# An antibody Fv against a FeoA family protein from Ezakiella

Target: MRTIEDLKINETATVKKLHGDTAVKKHIMDMGITKGTDVTLVKVAPLGDPMELRVRGYELSIRAAEAKKIEIE

Starting Fv: VH: QVQLQQSGAEVKKPGESLKISCEASGYTFTDHFIGWVRQMPGKGLEWMGIIDPFYNDPRYSPPFQGQVTITADRSITTAYLEWSSLKASDTAMYYCARVVYTEDEFAFDPWGQGTLVTVSS VL: DIQMTQSPDSLAVSLGERATINCESSQTLLYKADNKNVLAWYQQKPGQPPKLLISWASNRASGVPDRFSGSGSGTSFTLTISSLQAEDVAVYYCQQLLGKILTFGQGTRLEIK

Computed backbone of the complex, before any changes:
Amino acid sequence: MRTIEDLKINETATVKKLHGDTAVKKHIMDMGITKGTDVTLVKVAPLGDPMELRVRGYELSIRAAEAKKIEIE
Amino acid sequence: QVQLQQSGAEVKKPGESLKISCEASGYTFTDHFIGWVRQMPGKGLEWMGIIDPFYNDPRYSPPFQGQVTITADRSITTAYLEWSSLKASDTAMYYCARVVYTEDEFAFDPWGQGTLVTVSS
Amino acid sequence: DIQMTQSPDSLAVSLGERATINCESSQTLLYKADNKNVLAWYQQKPGQPPKLLISWASNRASGVPDRFSGSGSGTSFTLTISSLQAEDVAVYYCQQLLGKILTFGQGTRLEIK
Repeated sequence: MRTIEDLKINETATVKKLHGDTAVKKHIMDMGITKGTDVTLVKVAPLGDPMELRVRGYELSIRAAEAKKIEIE
Repeated sequence: QVQLQQSGAEVKKPGESLKISCEASGYTFTDHFIGWVRQMPGKGLEWMGIIDPFYNDPRYSPPFQGQVTITADRSITTAYLEWSSLKASDTAMYYCARVVYTEDEFAFDPWGQGTLVTVSS
Repeated sequence: DIQMTQSPDSLAVSLGERATINCESSQTLLYKADNKNVLAWYQQKPGQPPKLLISWASNRASGVPDRFSGSGSGTSFTLTISSLQAEDVAVYYCQQLLGKILTFGQGTRLEIK
């Protein structure tokens, strides 16, 4: 399974599926990340956490634990 | 103020299971990762892994992947290091430490007092 | 993985003299976004857990005497004790925290000559 955690800097991929329990999925969706959304990895902090994404023209930070639950094409 | 209190020393036999603990106090537990470090007798420090306690999400150093389990229970502000089947080569001092990441500090700070694990026939 | 190599493995220094410990990384430790090197130094006295001395390569931790200083950048770093005291007898470790896999140097034992 390929996830957002596997993206390279400046790589764009399309979200295929969200994993995790209902609360985790709701949190990810509230950030604007849903099936069919294009996401681009902008930068990664030391330790690989957090990761900064570009989504729908804006940037947001997510935890590596969240990135692992976001399957991409 | 910030403290990491580890469980007491253990004397075990090969093949036995063990779960040691690291109880955090004096800060918001879920704001910082917890790391585990092994120090074999007379040897240096080896990073074993870290855990995101908010999500109970560990990352392991490759030699320790599949050899130990790192978990956290945020309801009691405690991280754990667990072996399902101890080996004599697991004899070591084990430290937990808080990972701090601020503009002024990026390091393991503070460290727990250590848990000595002795595995012998 | 980023390898960390310390030198020397041990040294003996007279009280009041300068001690210098080196740490080399196999890759740059520069975090470009903040233009800061992600390296820490720890002191471990016999029978005690390690204690933080320096983070961000040069930032002294709270309560650490000002005789301890860190310097360097990229792949080469130095811990300096400007006037060695008896209580400074310990093993010193560097650590990189830039990568996903954290690594320590092998340690440097410091003794009084």

The site includes a target loop running from Ala45 to Pro50, the strand before it (Val42 to Val44), and a patch formed by Arg63 and the helical Ala64, Ala65, Glu66 and Lys68. Numbering is sequential along each chain, rather than by an antibody scheme.

Every structure and every effect on binding here is computed, not measured. Each variant is compared with the template, the best design so far.

## The light-chain loops

Can I order light-chain L98F without expecting to lose binding?

Result: Yes, predicted binding holds steady. Leu98, in CDR-L3, rests on target Pro46 and shares a backbone hydrogen bond with Leu47. Phenylalanine keeps the bond but leaves Pro46, which light-chain Val38 now touches, perhaps compensating. The template stays.

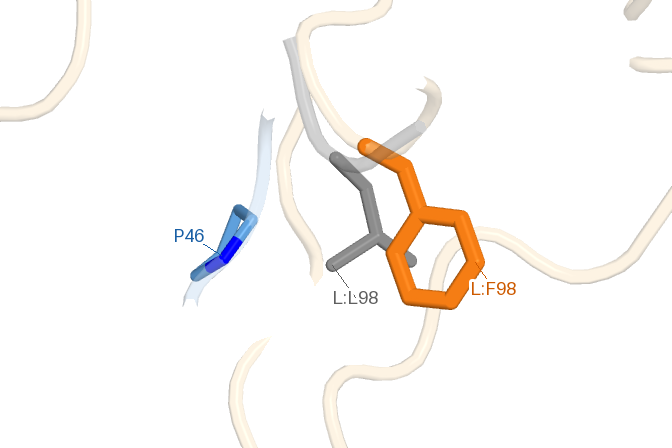
Light-chain L98F beside target Pro46, with the old side chain gray, the new one orange and the target blue. Dashes in these pictures mark polar contacts in a single prediction; only those that persist from model to model count as bonds in the text.

Up, down or flat: predicted binding after light-chain K100S?

Result: Down, so the change is dropped. Lys100 lies against target Gly48. Serine may be too short to do so, but the variant yields no reliable pose to check.

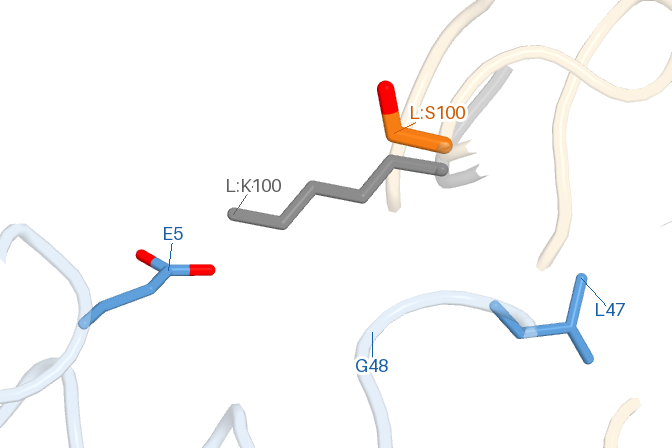
Light-chain K100S laid onto the template's pose, with target Glu5, Leu47 and Gly48.

Is tighter or looser binding expected after light-chain A33Y?

Result: Tighter. Ala33, in CDR-L1, only grazes target Lys43, whereas tyrosine packs against it, plausibly because a ring suits lysine's long hydrocarbon stem. Contacts also shift around target Pro46 and Leu47. This variant becomes the template.

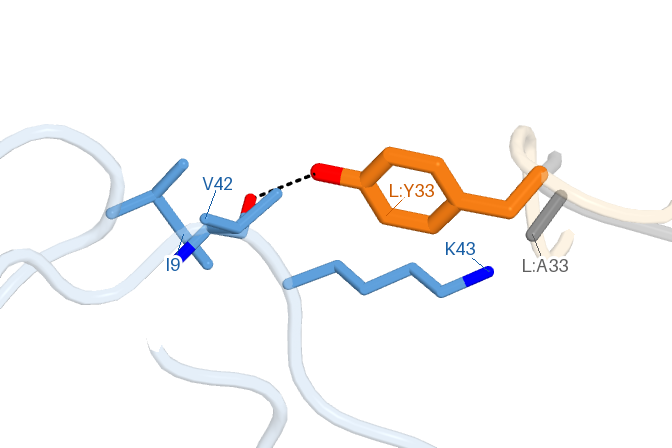
Light-chain A33Y with target Ile9, Val42 and Lys43.

## Across both chains

True or false: heavy-chain F33I and Y55L with light-chain Y33W should favor binding.

Result: False; they are predicted to disfavor it, and are discarded. Heavy-chain Ile33 nearly loses phenylalanine's contact with target Leu47 and Asp49. Leu55 keeps Ala65 and Glu66 but gives up tyrosine's Arg63 packing and hydrogen bond to Glu66. Light-chain Trp33 keeps Lys43 and adds Ile9. The heavy-chain losses may outweigh that gain, though no change is isolated.

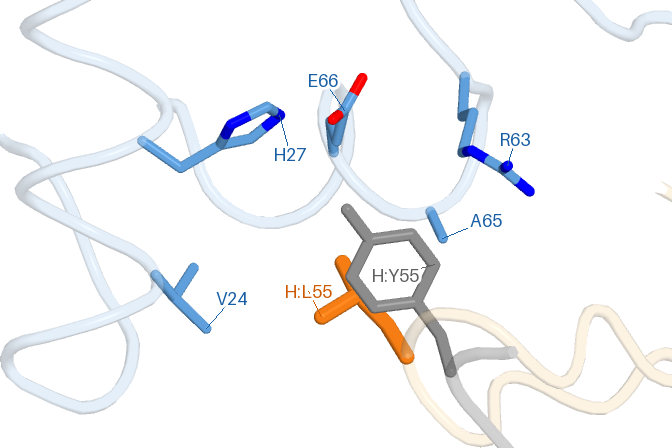
Heavy-chain Y55L with target Val24, His27, Arg63, Ala65 and Glu66.

Is light-chain Y31W worth synthesizing if I want tighter binding?

Result: No, predicted binding is far worse, and Tyr31 stays. Tyrosine lies along target Val44, Ala45 and Pro46 and hydrogen-bonds to the Val44 backbone. Tryptophan keeps the packing but here lacks the bond, and light-chain Tyr33 slips from Lys43 to Ile9. The larger ring may unsettle the loop's fit.

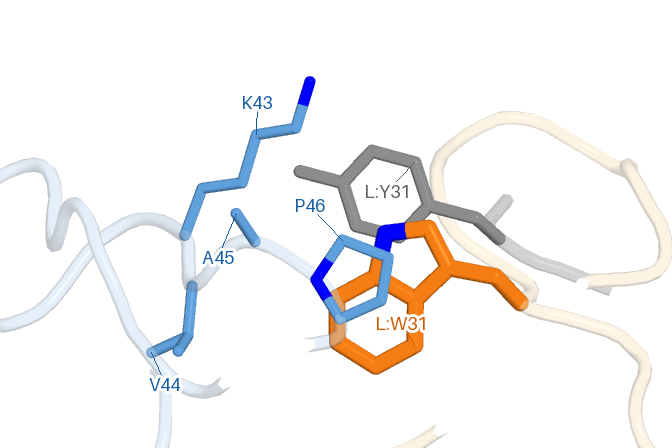
Light-chain Y31W with target Lys43, Val44, Ala45 and Pro46.

Can I order heavy-chain D57Q with light-chain Y31I and L98S and expect to keep binding?

Result: No, predicted binding drops sharply, and the template stands. Glutamine cannot form Asp57's salt bridge with target Lys68, isoleucine lacks Tyr31's ring and hydroxyl, and serine offers Pro46 less surface than Leu98. Without a dependable pose, these remain possible causes only.

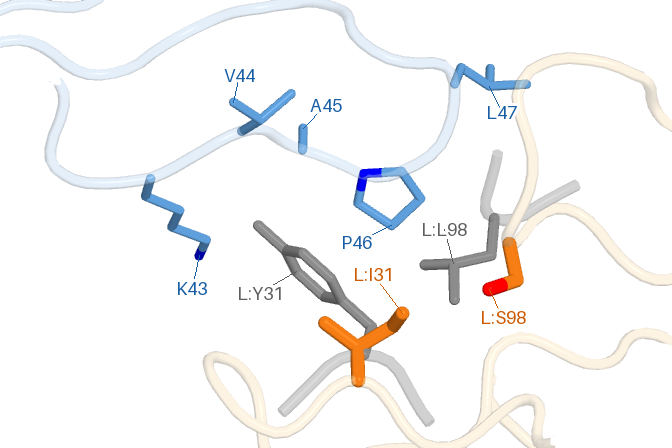
Light-chain Y31I and L98S with target residues Lys43 through Leu47.

Up, down or flat: predicted binding after heavy-chain F54L, D57Y and Y101Q?

Result: Up, and all three enter the template. In CDR-H2, Leu54 packs against target Arg63, which phenylalanine only brushed. Tyr57 gives up the Lys68 salt bridge but covers Ala64, Ala65 and Lys68 and hydrogen-bonds to Glu5; small alanines plausibly leave room for a ring. In CDR-H3, Gln101 touches Leu47 where tyrosine touched Pro46. The credit belongs to the group.

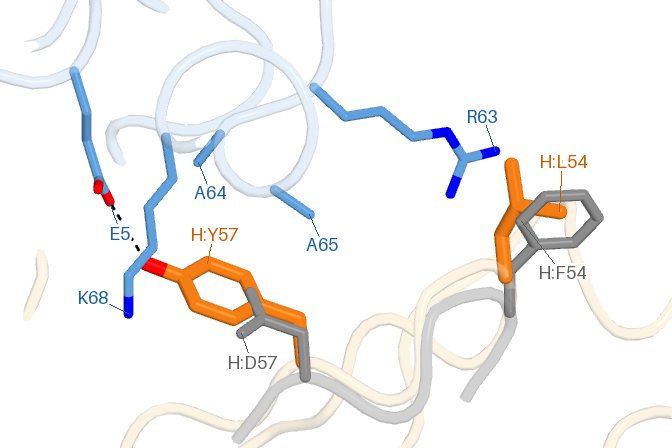
Heavy-chain D57Y and F54L with target Glu5, Arg63, Ala64, Ala65 and Lys68.

## Around target Pro46 and Leu47

Is tighter or looser binding expected after light-chain L102F?

Result: Looser, so Leu102 stays. Both side chains rest on target Leu47, and the contacts do not explain the decline. A rigid ring may simply fit less well.

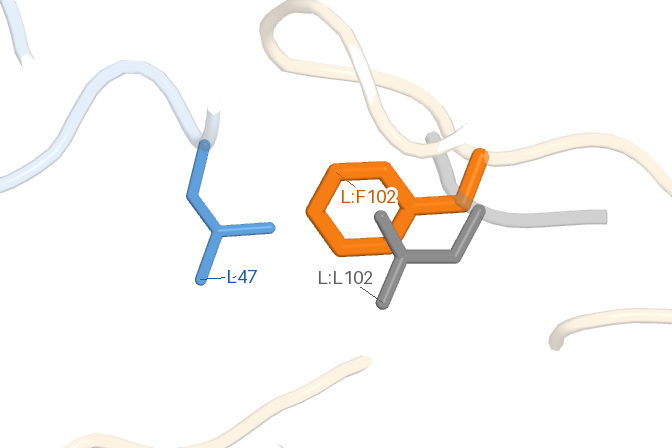
Light-chain L102F with target Leu47.

True or false: light-chain V38N should favor binding.

Result: False; it is predicted to disfavor binding, and Val38 remains. Asparagine still touches target Pro46, but a polar amide probably suits that nonpolar ring less than valine does. Heavy-chain Thr30 and Asp52 also lose contacts with Arg63, although heavy-chain Arg59 gains a salt bridge to Asp49.

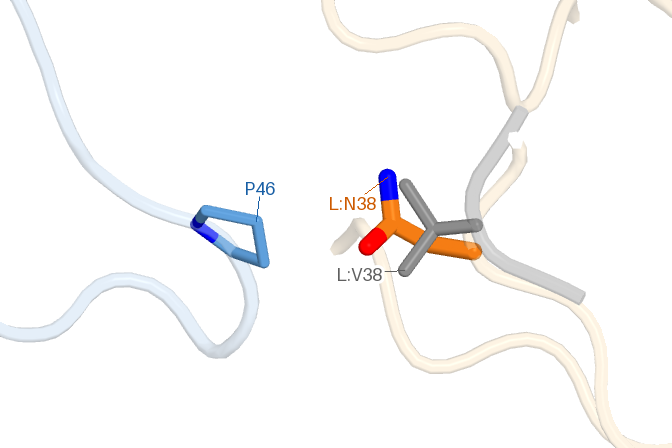
Light-chain V38N with target Pro46.

## CDR-H2 and its light-chain partners

Are heavy-chain Y55F and R59K with light-chain Y31D worth synthesizing for tighter binding?

Result: No, predicted binding is much worse, and none is kept. Phe55 packs as tyrosine did but lacks the hydroxyl that bonds to target Glu66. Lys59 preserves arginine's bond to the Leu47 backbone. Asp31 retains only Pro46, losing Val44 and Ala45, and packing around Arg63 thins. Losing Tyr31 probably contributes, given Y31W alone.

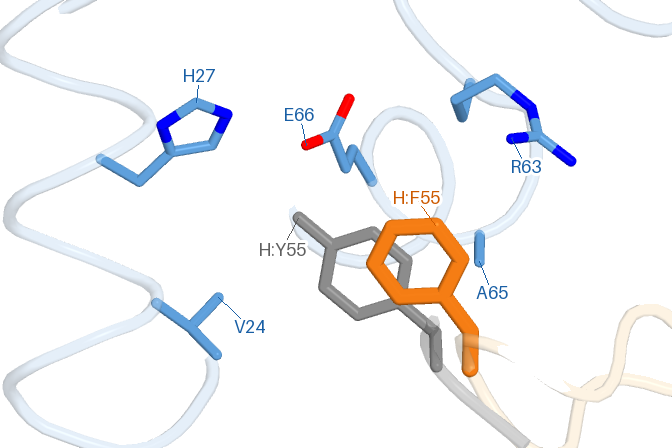
Heavy-chain Y55F with target Val24, His27, Arg63, Ala65 and Glu66.

Can I order heavy-chain D52S and R59I with light-chain G99S without expecting a loss?

Result: No, predicted binding falls steeply, so the template is unchanged. Asp52 forms a salt bridge with target Arg63, despite sitting near the like-charged Asp49. Arg59 bonds to the Leu47 backbone, and Gly99 bonds backbone to backbone with Pro46. The changes remove both charged side chains and may constrain CDR-L3, but no trustworthy pose shows which matters.

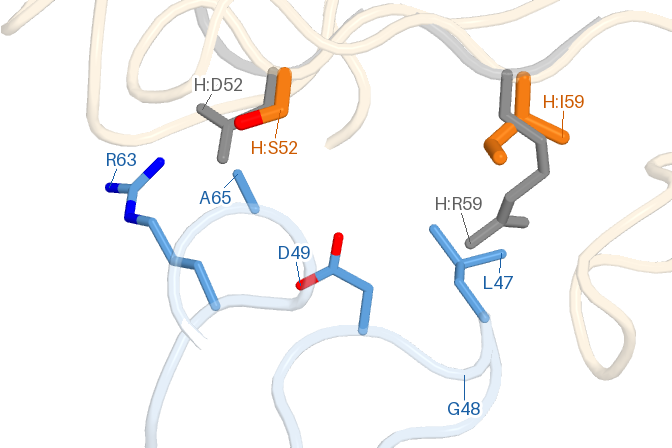
Heavy-chain D52S and R59I laid onto the template's pose, with target Leu47, Gly48, Asp49, Arg63 and Ala65.

## CDR-H3 and the surrounding loops

Up, down or flat: predicted binding after heavy-chain F106L?

Result: Up, making this the template. Phe106 touches target Pro46 and Leu47, while leucine touches only Pro46. Heavy-chain Gln101, however, now packs against Pro46 and hydrogen-bonds to the backbones of Leu47 and Asp49. The smaller side chain seems to let this neighbor settle against the loop.

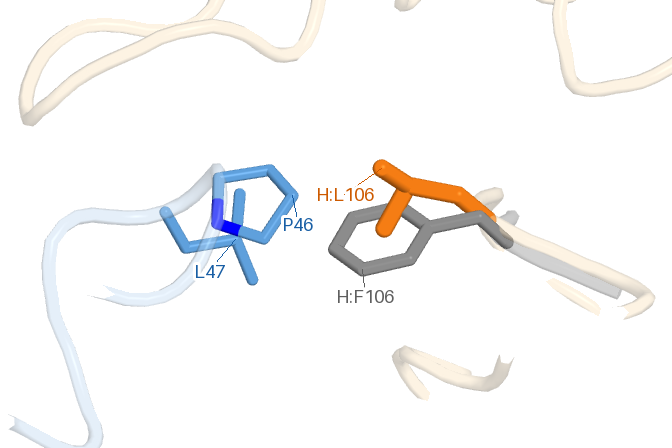
Heavy-chain F106L with target Pro46 and Leu47.

Is tighter or looser binding expected after heavy-chain D52Y and L54V with light-chain Y33E?

Result: Much looser, and all three are set aside. Tyr52 touches target Arg63 without aspartate's salt bridge, and the shorter Val54 loses steady contact with it. Glu33 keeps the Lys43 packing and adds a salt bridge, but that apparently cannot offset the weakened hold on Arg63 and a shift in heavy-chain Gln101's contacts.

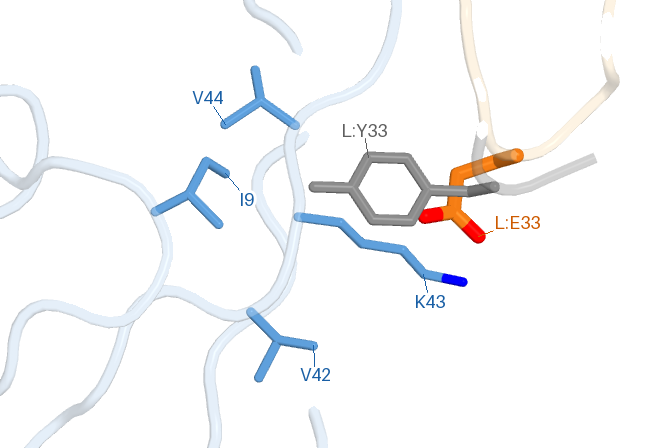
Light-chain Y33E with target Ile9, Val42, Lys43 and Val44.

True or false: heavy-chain T30W should favor binding.

Result: False; predicted binding is about the same, and Thr30 stays. This CDR-H1 position bonds to target Arg63 through its own backbone, which tryptophan does too. That may be why the side chain matters little.

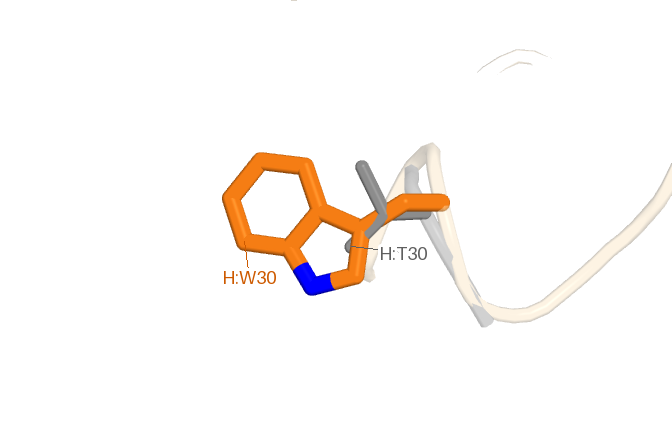
Heavy-chain T30W, with no target residue close enough to draw.

Is heavy-chain Q101M with light-chain Y31W and Y33A worth synthesizing for tighter binding?

Result: No, predicted binding is far worse, and the template holds. Met101 keeps target Pro46 and Leu47 but lacks the amide that bonds to the loop's backbone. Ala33 still touches Lys43 but reverses an earlier gain. Trp31 loses its Val44 packing yet keeps the hydrogen bond this time, so that bond alone may not explain the preference for tyrosine.

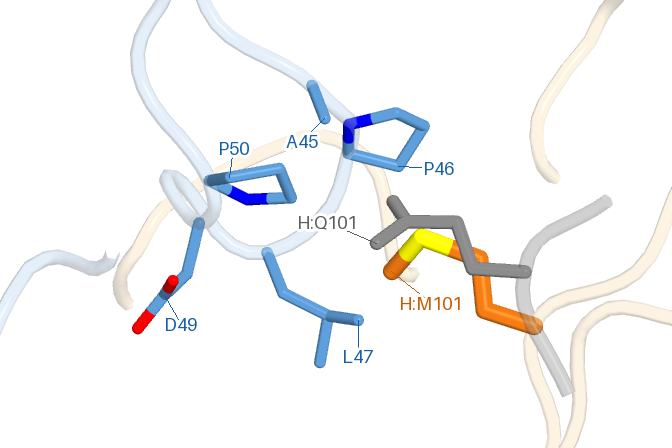
Heavy-chain Q101M with target Ala45, Pro46, Leu47, Asp49 and Pro50.

## The interface as a whole

The best design carries light-chain A33Y and heavy-chain F54L, D57Y, Y101Q and F106L. Its interface is confidently modelled, and its predicted binding is far better than at the start.

Final Fv: VH: QVQLQQSGAEVKKPGESLKISCEASGYTFTDHFIGWVRQMPGKGLEWMGIIDPLYNYPRYSPPFQGQVTITADRSITTAYLEWSSLKASDTAMYYCARVVQTEDELAFDPWGQGTLVTVSS VL: DIQMTQSPDSLAVSLGERATINCESSQTLLYKYDNKNVLAWYQQKPGQPPKLLISWASNRASGVPDRFSGSGSGTSFTLTISSLQAEDVAVYYCQQLLGKILTFGQGTRLEIK

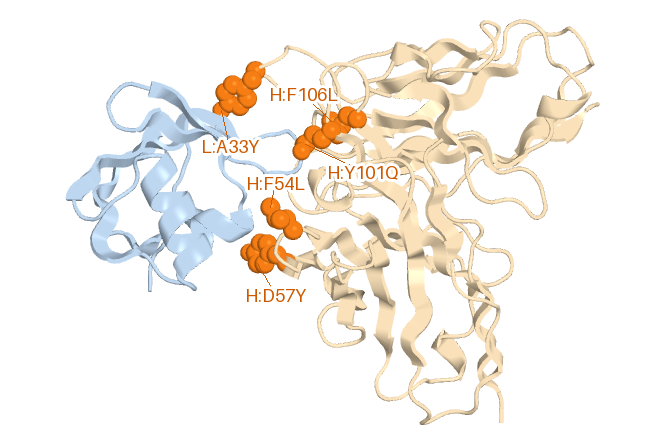
The final complex, with the target pale blue, the binder pale orange and the changed side chains as orange spheres.

What does this target want from a binder?

At Pro46 and Leu47, the predictions favor modest nonpolar side chains: light-chain Val38 and Leu102 and heavy-chain Leu106. Around them, heavy-chain Gln101 and Arg59 and light-chain Gly99 hydrogen-bond to the loop's backbone. Along the strand, they favor light-chain Tyr31 at Val44 and Tyr33 at Lys43.

On the other patch, they favor heavy-chain Asp52 and Leu54 against Arg63, with Tyr55 and Tyr57 covering the helix and bonding to Glu66 and Glu5. The evidence for these positions, and for Arg59, Gly99 and Gln101, comes from combined changes.

In the light chain, the predictions argue against replacing Tyr31, putting asparagine at 38, shortening Lys100 to serine or enlarging Leu102 to phenylalanine. Extra bulk at light-chain 98 or heavy-chain 30 is tolerated but brings no predicted gain.